The binder covered a surface of a nuclear transport factor 2 family protein where helices, strands and loops came together. The helices presented acidic side chains, the strands were rich in aromatic ones, and a neighbouring loop carried both positive and negative charges.

Target sequence: MIKENDVVKWMEEFRNAWVNKDKDRVLSLFSETKNYYERPFKSATTKEEIQSYWNDIDNLTDITLDYEIYAIENDVACIHWVNKYTYQEKRYHLDGVFMIKFDEFKNCIEFRQWWFME

The starting binder was a nanobody of 125 residues: QVQLVESGGGSVQAGGSLRLSCAASGQTHLLYAMGWFRQAPGKEREGVAALNTDYGITYYADSVKGRFTVSLDNAKNTVYLQMNSLKPEDTALYYCAATVSARRIGDIFGGMSYWGQGTQVTVSA

This is the structural model for those sequences.
Amino acid sequence: MIKENDVVKWMEEFRNAWVNKDKDRVLSLFSETKNYYERPFKSATTKEEIQSYWNDIDNLTDITLDYEIYAIENDVACIHWVNKYTYQEKRYHLDGVFMIKFDEFKNCIEFRQWWFME
Amino acid sequence: QVQLVESGGGSVQAGGSLRLSCAASGQTHLLYAMGWFRQAPGKEREGVAALNTDYGITYYADSVKGRFTVSLDNAKNTVYLQMNSLKPEDTALYYCAATVSARRIGDIFGGMSYWGQGTQVTVSA
């Protein structure tokens, strides 16, 4: 059964990879992921498809990710997050929710998010 | 990866019409937006027309509103630009562009990640 410390460990690795623009580290967190939803309805199901969402990370600057674990139920974590970064001289501010499903080895097998851009 | 191939450019007299096509291939089911840009000699590239592929919402530059229509054929993964009532000022190299990146698109024309090689449109007086 997934515990809060397991989710914090995963989320800290994710946050650090984001902030340091470490695309390889981000992609390793999704190595067992079967369904990756950048937004509702359309699932990336291959490593190459997931990678496509991260190919431009080097073009971002001043990246922050703050989060709060709202709930853990049946190996699913519900996480509120706020992501900020600069891209092409414009400051982006996103507020959203992850729902992350873990397997028995604490790998992410499904990654869902809903978010709004200010 | 997404590859974009434009076609349909050419020369036409003012008042005429042209239809540009852009065929998309590769990981096209994840596309969030597609559109058309143009660049005249000595000018910066500008957005012309775009659509959101999730909802079908279209956007146009003020200079082409009412004359140009962007549309998508989902079955062929092809976006079109119907250009009517062409003016010499429309002469430019026209590029197709697309992105999967919903997070970095503050307006529909921003954040395009994939680009075609361009097709020339020339409108003579």
């Amino acid at each position: 059964m997934i515990k809060e410390n397991d989710v914090v460990k995963w989320m800290e690795e994710f946050r650090n990879a984001w902030v340091n623009k470490d695309k390889d580290r981000v992609l390793s967190l999704f190595s067992e992921t079967k369904n990756y939803y950048e937004r509702p309805f359309k699932s990336a199901t291959t490593k190459e498809e997931i990678q496509s969402y991260w190919n431009d990370i080097d073009n971002l600057t001043d990246i922050t990710l703050d989060y709060e674990i709202y709930a853990i139920e049946n190996d699913v974590a519900c996480i509120h997050w706020v992501n900020k970064y600069t891209y092409q001289e414009k400051r982006y501010h996103l507020d959203g929710v992850f729902m992350i499903k873990f397997d028995e080895f604490k790998n992410c097998i499904e990654f869902r998010q809903w978010w709004f851009m200010e | 990866q997404v590859q974009l191939v434009e076609s349909g450019g050419g020369s036409v007299q003012a008042g005429g019409s042209l239809r540009l096509s852009c065929a998309a291939s590769g990981q096209t089911h994840l596309l969030y937006a597609m559109g058309w840009f143009r660049q005249a000699p000595g000018k910066e590239r500008e957005g012309v027309a775009a659509l959101n592929t999730d909802y079908g919402i279209t956007y146009y530059a003020d200079s082409v509103k009412g004359r140009f229509t962007v549309s998508l054929d989902n079955a062929k993964n092809t976006v079109y630009l119907q250009m009517n009532s062409l003016k010499p000022e429309d002469t430019a190299l026209y590029y197709c562009a697309a992105t999967v990146s919903a997070r970095r698109i503050g307006d529909i024309f921003g954040g395009m990640s994939y680009w075609g090689q361009g097709t020339q449109v020339t409108v003579s007086a």

Numbering runs sequentially along each chain and follows no antibody scheme. All structures and binding outcomes here were predicted by computation, not measured.

At the start, the binder's CDR1 lay against target R39, A44, E49 and Y53, while D54 in CDR2 paired with target R39 and K42. CDR3 stretched from the target's helical S52, Y53 and D56 to strand residues including Y85, Y87, Y92 and W115. Each design was made from, and compared with, the best one so far, called the template.

## Design 1: I105→T

Binder I105, in CDR3, only grazed target Y92 and M117. According to the structural model, I105→T increased binding, and this design became the template. Threonine made no lasting contact with the target, so the contacts did not explain the gain. A smaller, polar side chain may have suited a position that buried little of the isoleucine.

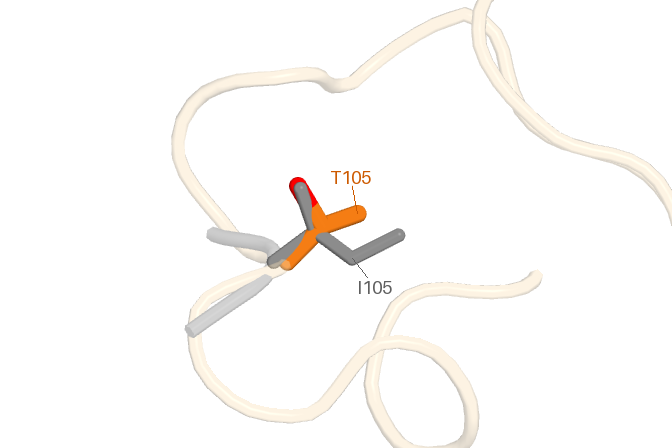
I105→T, with the old side chain gray and the new one orange; target residues, blue in the close-ups, were too distant to draw here. These views use one predicted model apiece and draw its polar contacts as dashes; the text goes by what most predictions agree on, which may be fewer bonds.

## Design 2: H29→F and R103→H

In CDR1, H29 hydrogen-bonded to the backbone of target S43 and rested on E49. In CDR3, R103 formed a salt bridge with target E38, hydrogen-bonded to Y85 and Q113, and lay against L94 and W115. When both substitutions were made, predicted binding went down sharply, and the template was kept. The variant could not be placed reliably on the target. Phenylalanine lacks histidine's hydrogen-bonding nitrogens, and histidine lacks arginine's reach and dependable charge, so either substitution could have been responsible.

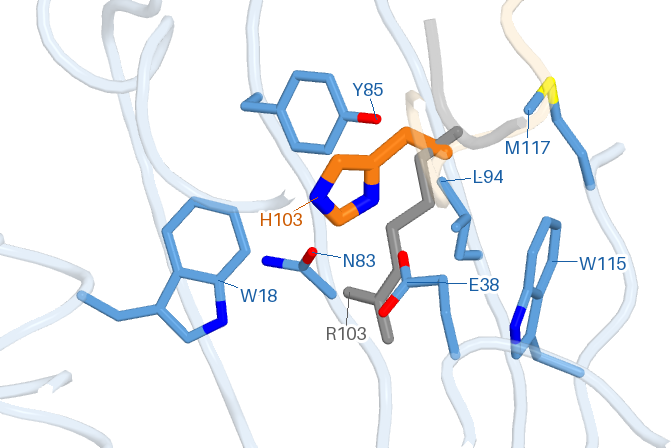
R103→H laid onto the template's pose, among target residues including E38, Y85, L94 and W115.

## Design 3: L31→N and V100→S

L31, in CDR1, made a backbone hydrogen bond to target R39, and V100, in CDR3, sat against target S52 and Y53. Together the substitutions worsened predicted binding, and neither was kept. N31 made backbone hydrogen bonds to target R39 and K42, while S100 merely brushed R39, S52 and Y53. Lost nonpolar packing on the helix was a plausible cause, although neither substitution was tested alone.

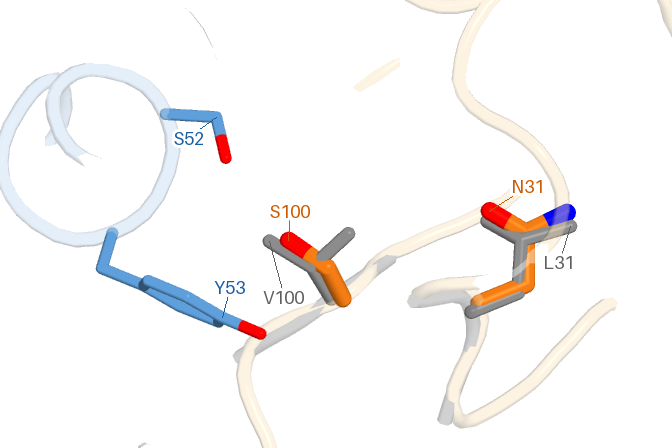
V100→S and L31→N, with target S52 and Y53.

## Design 4: G106→D

G106, in CDR3, had only glancing contact with target K90, Y92 and M117. The G106→D variant was predicted to bind better and became the template. Aspartate formed a salt bridge with target K90 and packed against M117, probably using a surface that glycine had no side chain to reach. Nearby, binder A102 and R103 gained backbone hydrogen bonds to target E38, while R103 lost its salt bridge to E38 and settled against target W81.

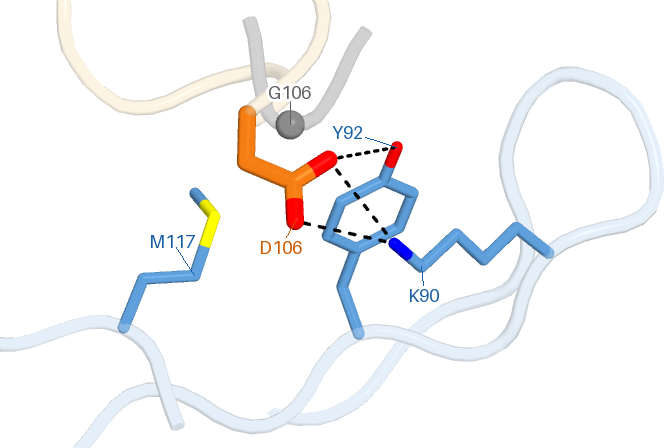
G106→D, with target K90, Y92 and M117.

## Design 5: D106→S

Binder D106 paired with target K90 and touched M117. In the model, D106→S greatly decreased binding, so aspartate stayed. Serine held no stable contact, the binder shifted on the target, and the new contacts with target E38 and W81 disappeared. Serine was probably too short to engage the lysine.

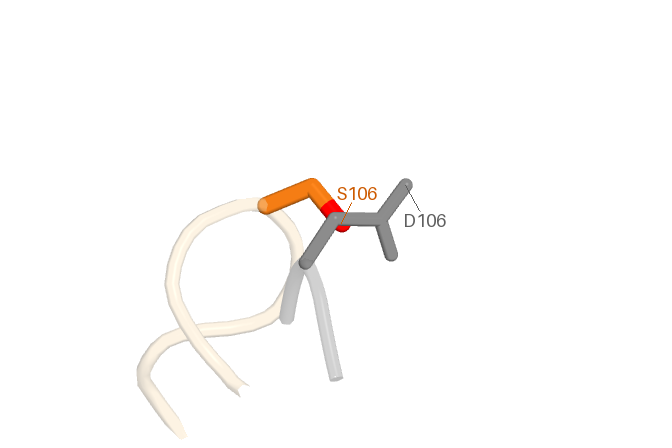
D106→S, with the template laid onto the new pose and no target residue near enough to draw.

## Design 6: T105→V

In the current template, binder T105 lay against target Y87 and Y92 and hydrogen-bonded to Y92. With valine in its place, computed binding fell steeply, and threonine was retained. Valine still touched both tyrosines but made no hydrogen bond. The backbone bonds to target E38 also went, as did the packing of binder R104 on target Y87. Because valine is nearly threonine's shape, with a methyl in place of the hydroxyl, the comparison suggested that the hydroxyl mattered.

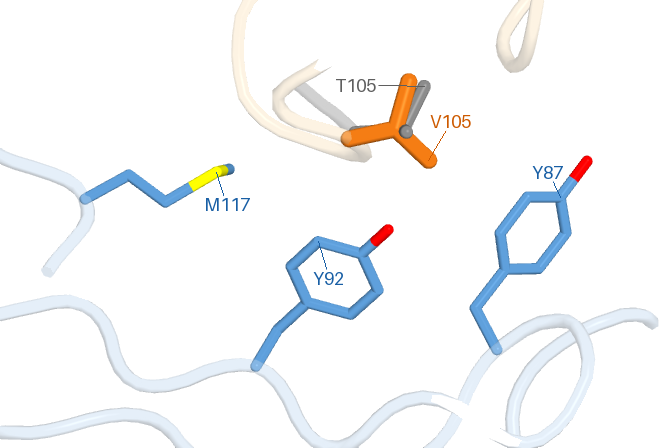
T105→V, with target Y87, Y92 and M117.

## Design 7: Y32→L

Y32, in CDR1, rested against target R39. Substituting leucine was predicted to worsen binding severely, and the template stood. No dependable binding arrangement emerged. An aromatic ring can lie flat against arginine's charged group, and branched leucine probably could not replace that support.

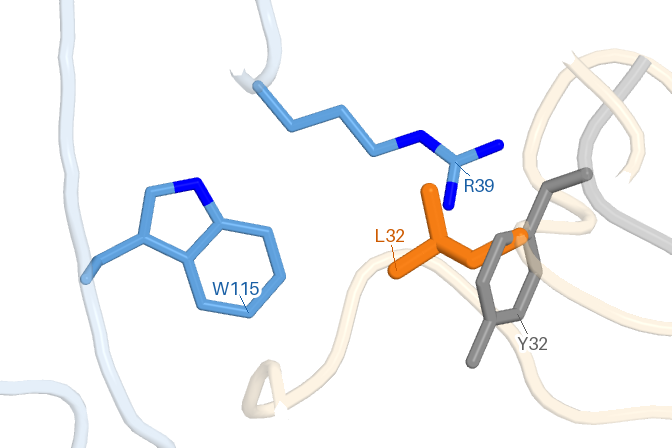
Y32→L, with target R39 and W115.

## Design 8: L30→V

L30, in CDR1, nestled among target K42, A44 and E49. The L30→V variant bound far worse in the prediction and was set aside. Valine touched target A44, E49 and Y53, but no longer K42, and CDR3 lost its backbone bonds to target E38. The shorter side chain may have changed how the loops were seated, though the local contacts hardly explained so large a drop.

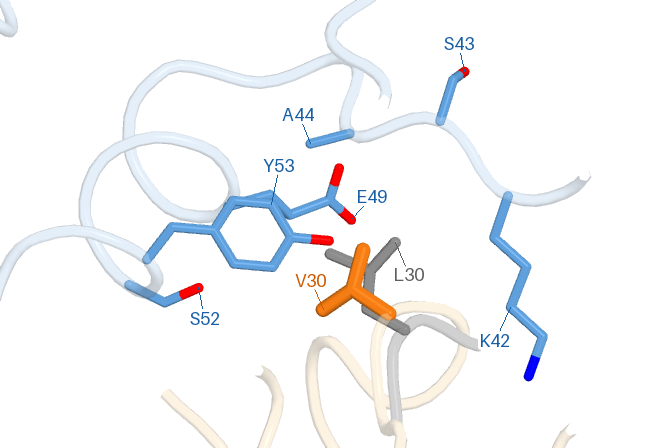
L30→V, with target residues including K42, A44, E49 and Y53.

## Design 9: S101→G

S101, in CDR3, made only faint contact with target E38. According to the model, S101→G strongly decreased binding, and serine was kept. Glycine had no persistent contact, binder Q27 left target E49, and the backbone bonds to E38 were lost. Since glycine makes a backbone more flexible, serine may have served mainly to hold the loop's shape.

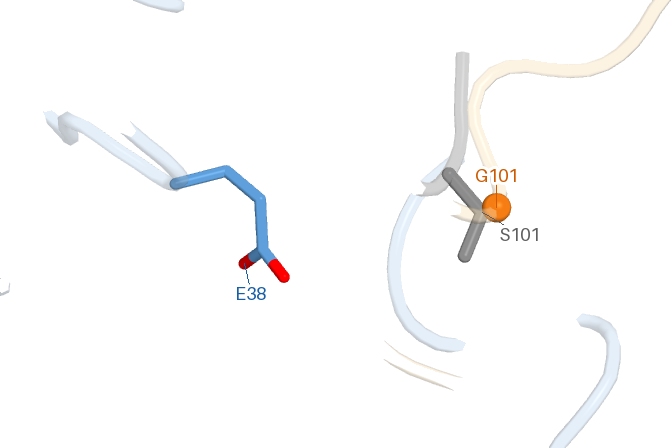
S101→G, with target E38.

## Design 10: R104→G and D106→G

R104, in CDR3, formed a salt bridge with target D56, packed against D56, L60 and Y87, and made hydrogen bonds involving backbone atoms with Y53 and Y85. Binder D106 engaged target K90 and M117. When both became glycine, predicted binding dropped a long way, and the template was unchanged. The model found no convincing placement. Removing two contacting side chains and loosening the loop could both have contributed.

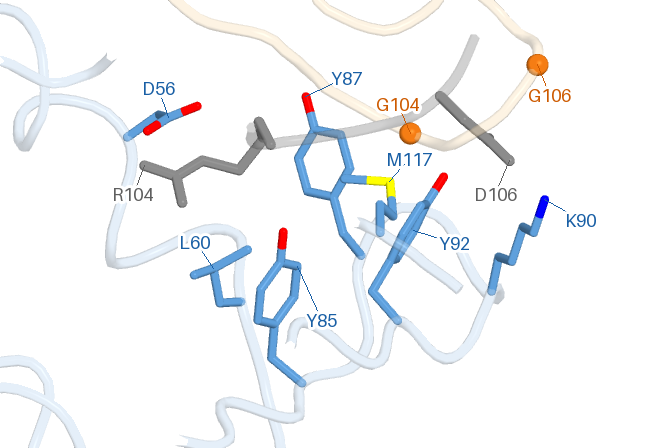
R104→G and D106→G laid onto the template's pose, with target residues including D56, L60, Y87, K90 and M117.

## Design 11: D54→H

D54, in CDR2, made salt bridges to target R39 and K42. Histidine here greatly worsened computed binding and was not carried forward. The binder's position became uncertain. This basic loop of the target probably needed a negative partner, which histidine could not supply.

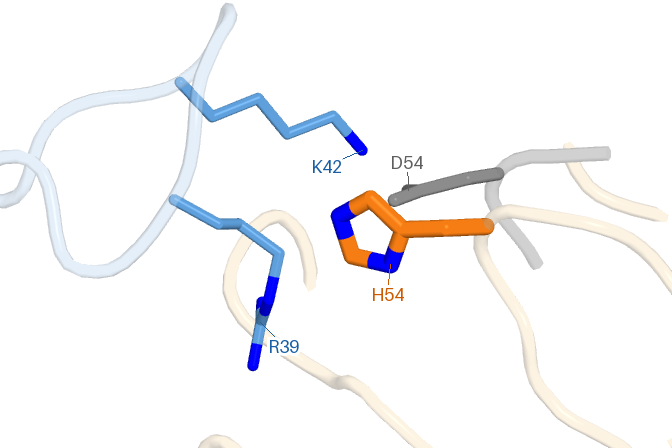
D54→H, with target R39 and K42.

## Design 12: T105→I

This substitution restored the starting residue where binder T105 touched target Y87 and hydrogen-bonded to Y92. The variant was predicted to bind far worse, so threonine remained. Like valine, isoleucine met both tyrosines without a hydrogen bond. The backbone bonds to target E38 vanished, and binder R104 left target L60. The result again pointed to a preference for threonine's polar hydroxyl.

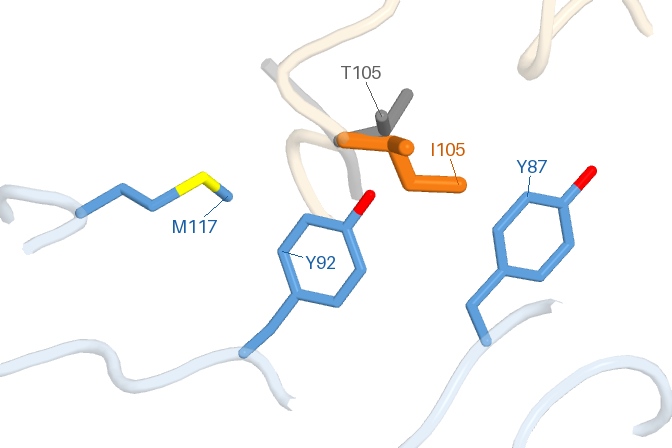
T105→I, with target Y87, Y92 and M117.

## Design 13: D54→S and R104→K

Binder D54 paired with target R39 and K42, while binder R104 paired with target D56 and contacted Y53, L60, Y85 and Y87. In the structural model, the two substitutions decreased binding heavily, and both were discarded. No trustworthy complex resulted. Serine removed a negative charge, as histidine had, but lysine's smaller capacity for hydrogen bonding might also have mattered.

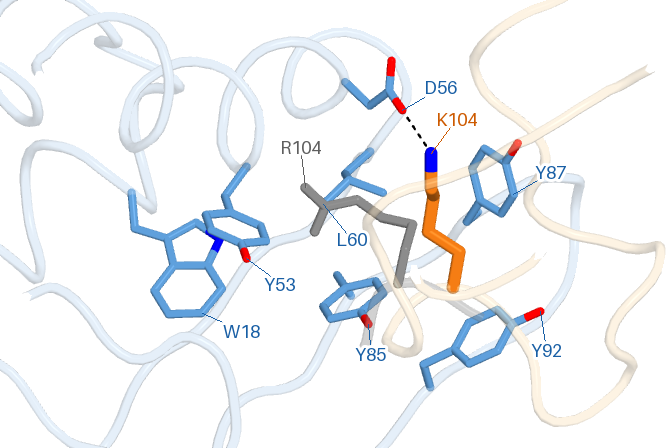
R104→K, with target residues including Y53, D56, L60, Y85 and Y87.

## Design 14: A102→P and T105→I

A102, in CDR3, touched target W115 and made a backbone hydrogen bond to E38, while binder T105 engaged target Y87 and Y92. With both substitutions, expected binding went down sharply, and the template held. Proline lay against target E38 and W115, but isoleucine only skimmed M117. Binder R103 lost its backbone bond to target E38 and its contact with W81, and binder R104 lost its bond to target Y53. Proline may have distorted the loop, but T105→I had been damaging alone, so proline's share was unknown.

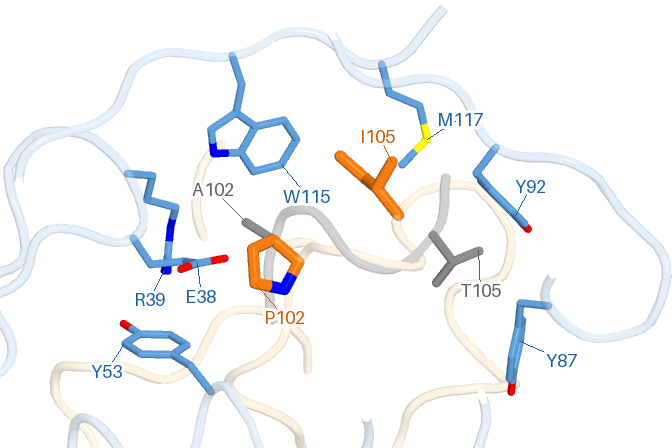
A102→P and T105→I, with target residues including E38, Y87, Y92, W115 and M117.

## Design 15: R104→Y and G111→A

Binder R104 held its salt bridge to target D56 amid Y53, L60, Y85 and Y87, whereas G111, later in CDR3, scarcely reached target Y87. This pair of substitutions improved predicted binding and gave the new template. Tyrosine kept the hydrogen bonds to target Y53 and Y85 and packed against W18, D56, I57 and L60. Alanine still only grazed target Y87.

The ring's fit in a largely nonpolar pocket may have outweighed the lost salt bridge, but neither substitution was isolated. The backbone bonds to target E38 disappeared here too, so their loss alone was unlikely to explain the earlier declines.

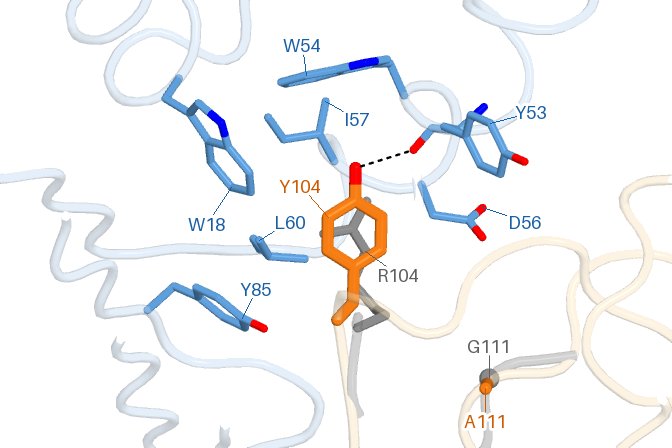
R104→Y and G111→A, with target residues including W18, Y53, D56, I57 and L60.

## Design 16: V100→T

Binder V100 sat against target S52 and Y53. The V100→T variant bound worse in the model, and valine stayed. Threonine kept contact with target Y53 and added a backbone hydrogen bond to R39, but no longer packed on S52. Binder G110 also lost a backbone bond to target Q88. Consistent with the earlier serine variant, this patch seemed to prefer a nonpolar partner.

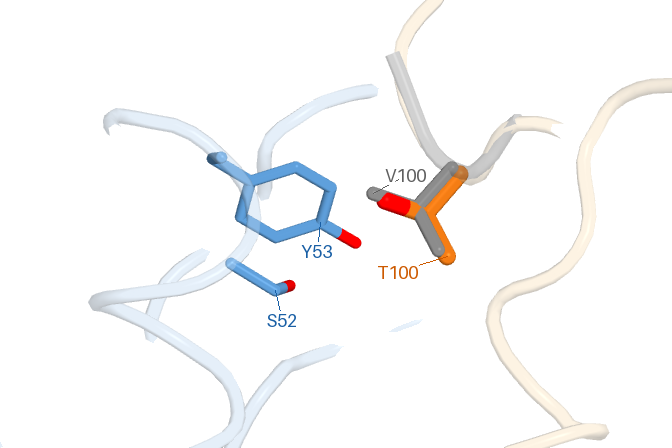
V100→T, with target S52 and Y53.

## Design 17: D106→Y

Binder D106 formed a salt bridge with target K90 and leaned on M117. According to the model, D106→Y left binding essentially unaffected, and the template kept aspartate. Tyrosine hydrogen-bonded to target K90 and packed against K90, Y92 and M117. A negative charge therefore appeared dispensable if the side chain could reach the lysine with a polar group and add packing.

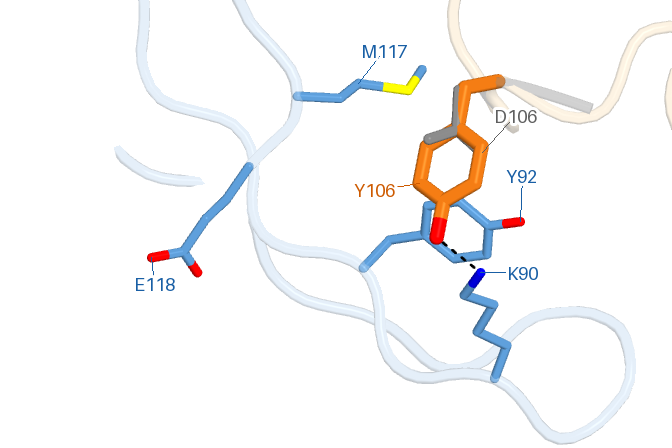
D106→Y, with target K90, Y92, M117 and E118.

## What the target wanted

Design 15 was the best overall. It carried R104→Y, I105→T, G106→D and G111→A, had a confidently modelled interface, and was predicted to bind far better than the starting nanobody.

Final sequence: QVQLVESGGGSVQAGGSLRLSCAASGQTHLLYAMGWFRQAPGKEREGVAALNTDYGITYYADSVKGRFTVSLDNAKNTVYLQMNSLKPEDTALYYCAATVSARYTDDIFGAMSYWGQGTQVTVSA

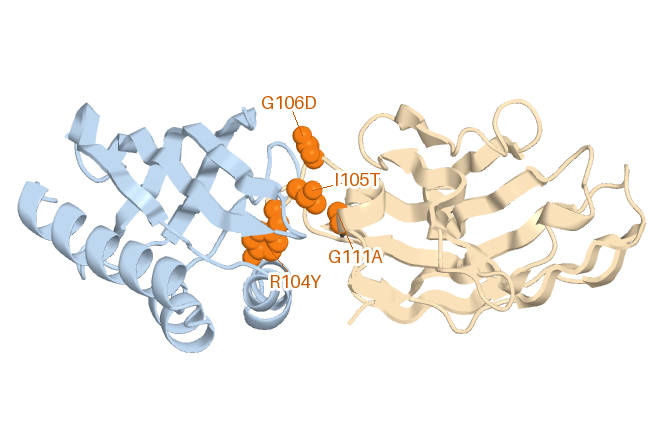
The final complex, with the target pale blue, the binder pale orange and the side chains that differ from the start as orange spheres.

The predictions favored a binder that held the target's basic loop while CDR3 spanned its helical and strand surfaces. Around target R39 and K42, this meant an acid at binder position 54, an aromatic ring at 32 and leucine at 30.

In CDR3, they favored nonpolar valine at 100, threonine with its hydroxyl at 105, and aspartate or tyrosine at 106 to reach target K90 and M117. In the best design, binder R103 lay against target W18, W81, L94 and W115 and hydrogen-bonded to N83, while binder Y104 occupied the pocket by target I57 and L60. Both positions, however, had been changed only alongside others.

The predictions disfavored removing the binder's charge at 54 or ring at 32, shortening 30 or 106, making 100 polar or 105 purely hydrophobic, and placing glycine at 101, where even a residue with little target contact appeared to matter.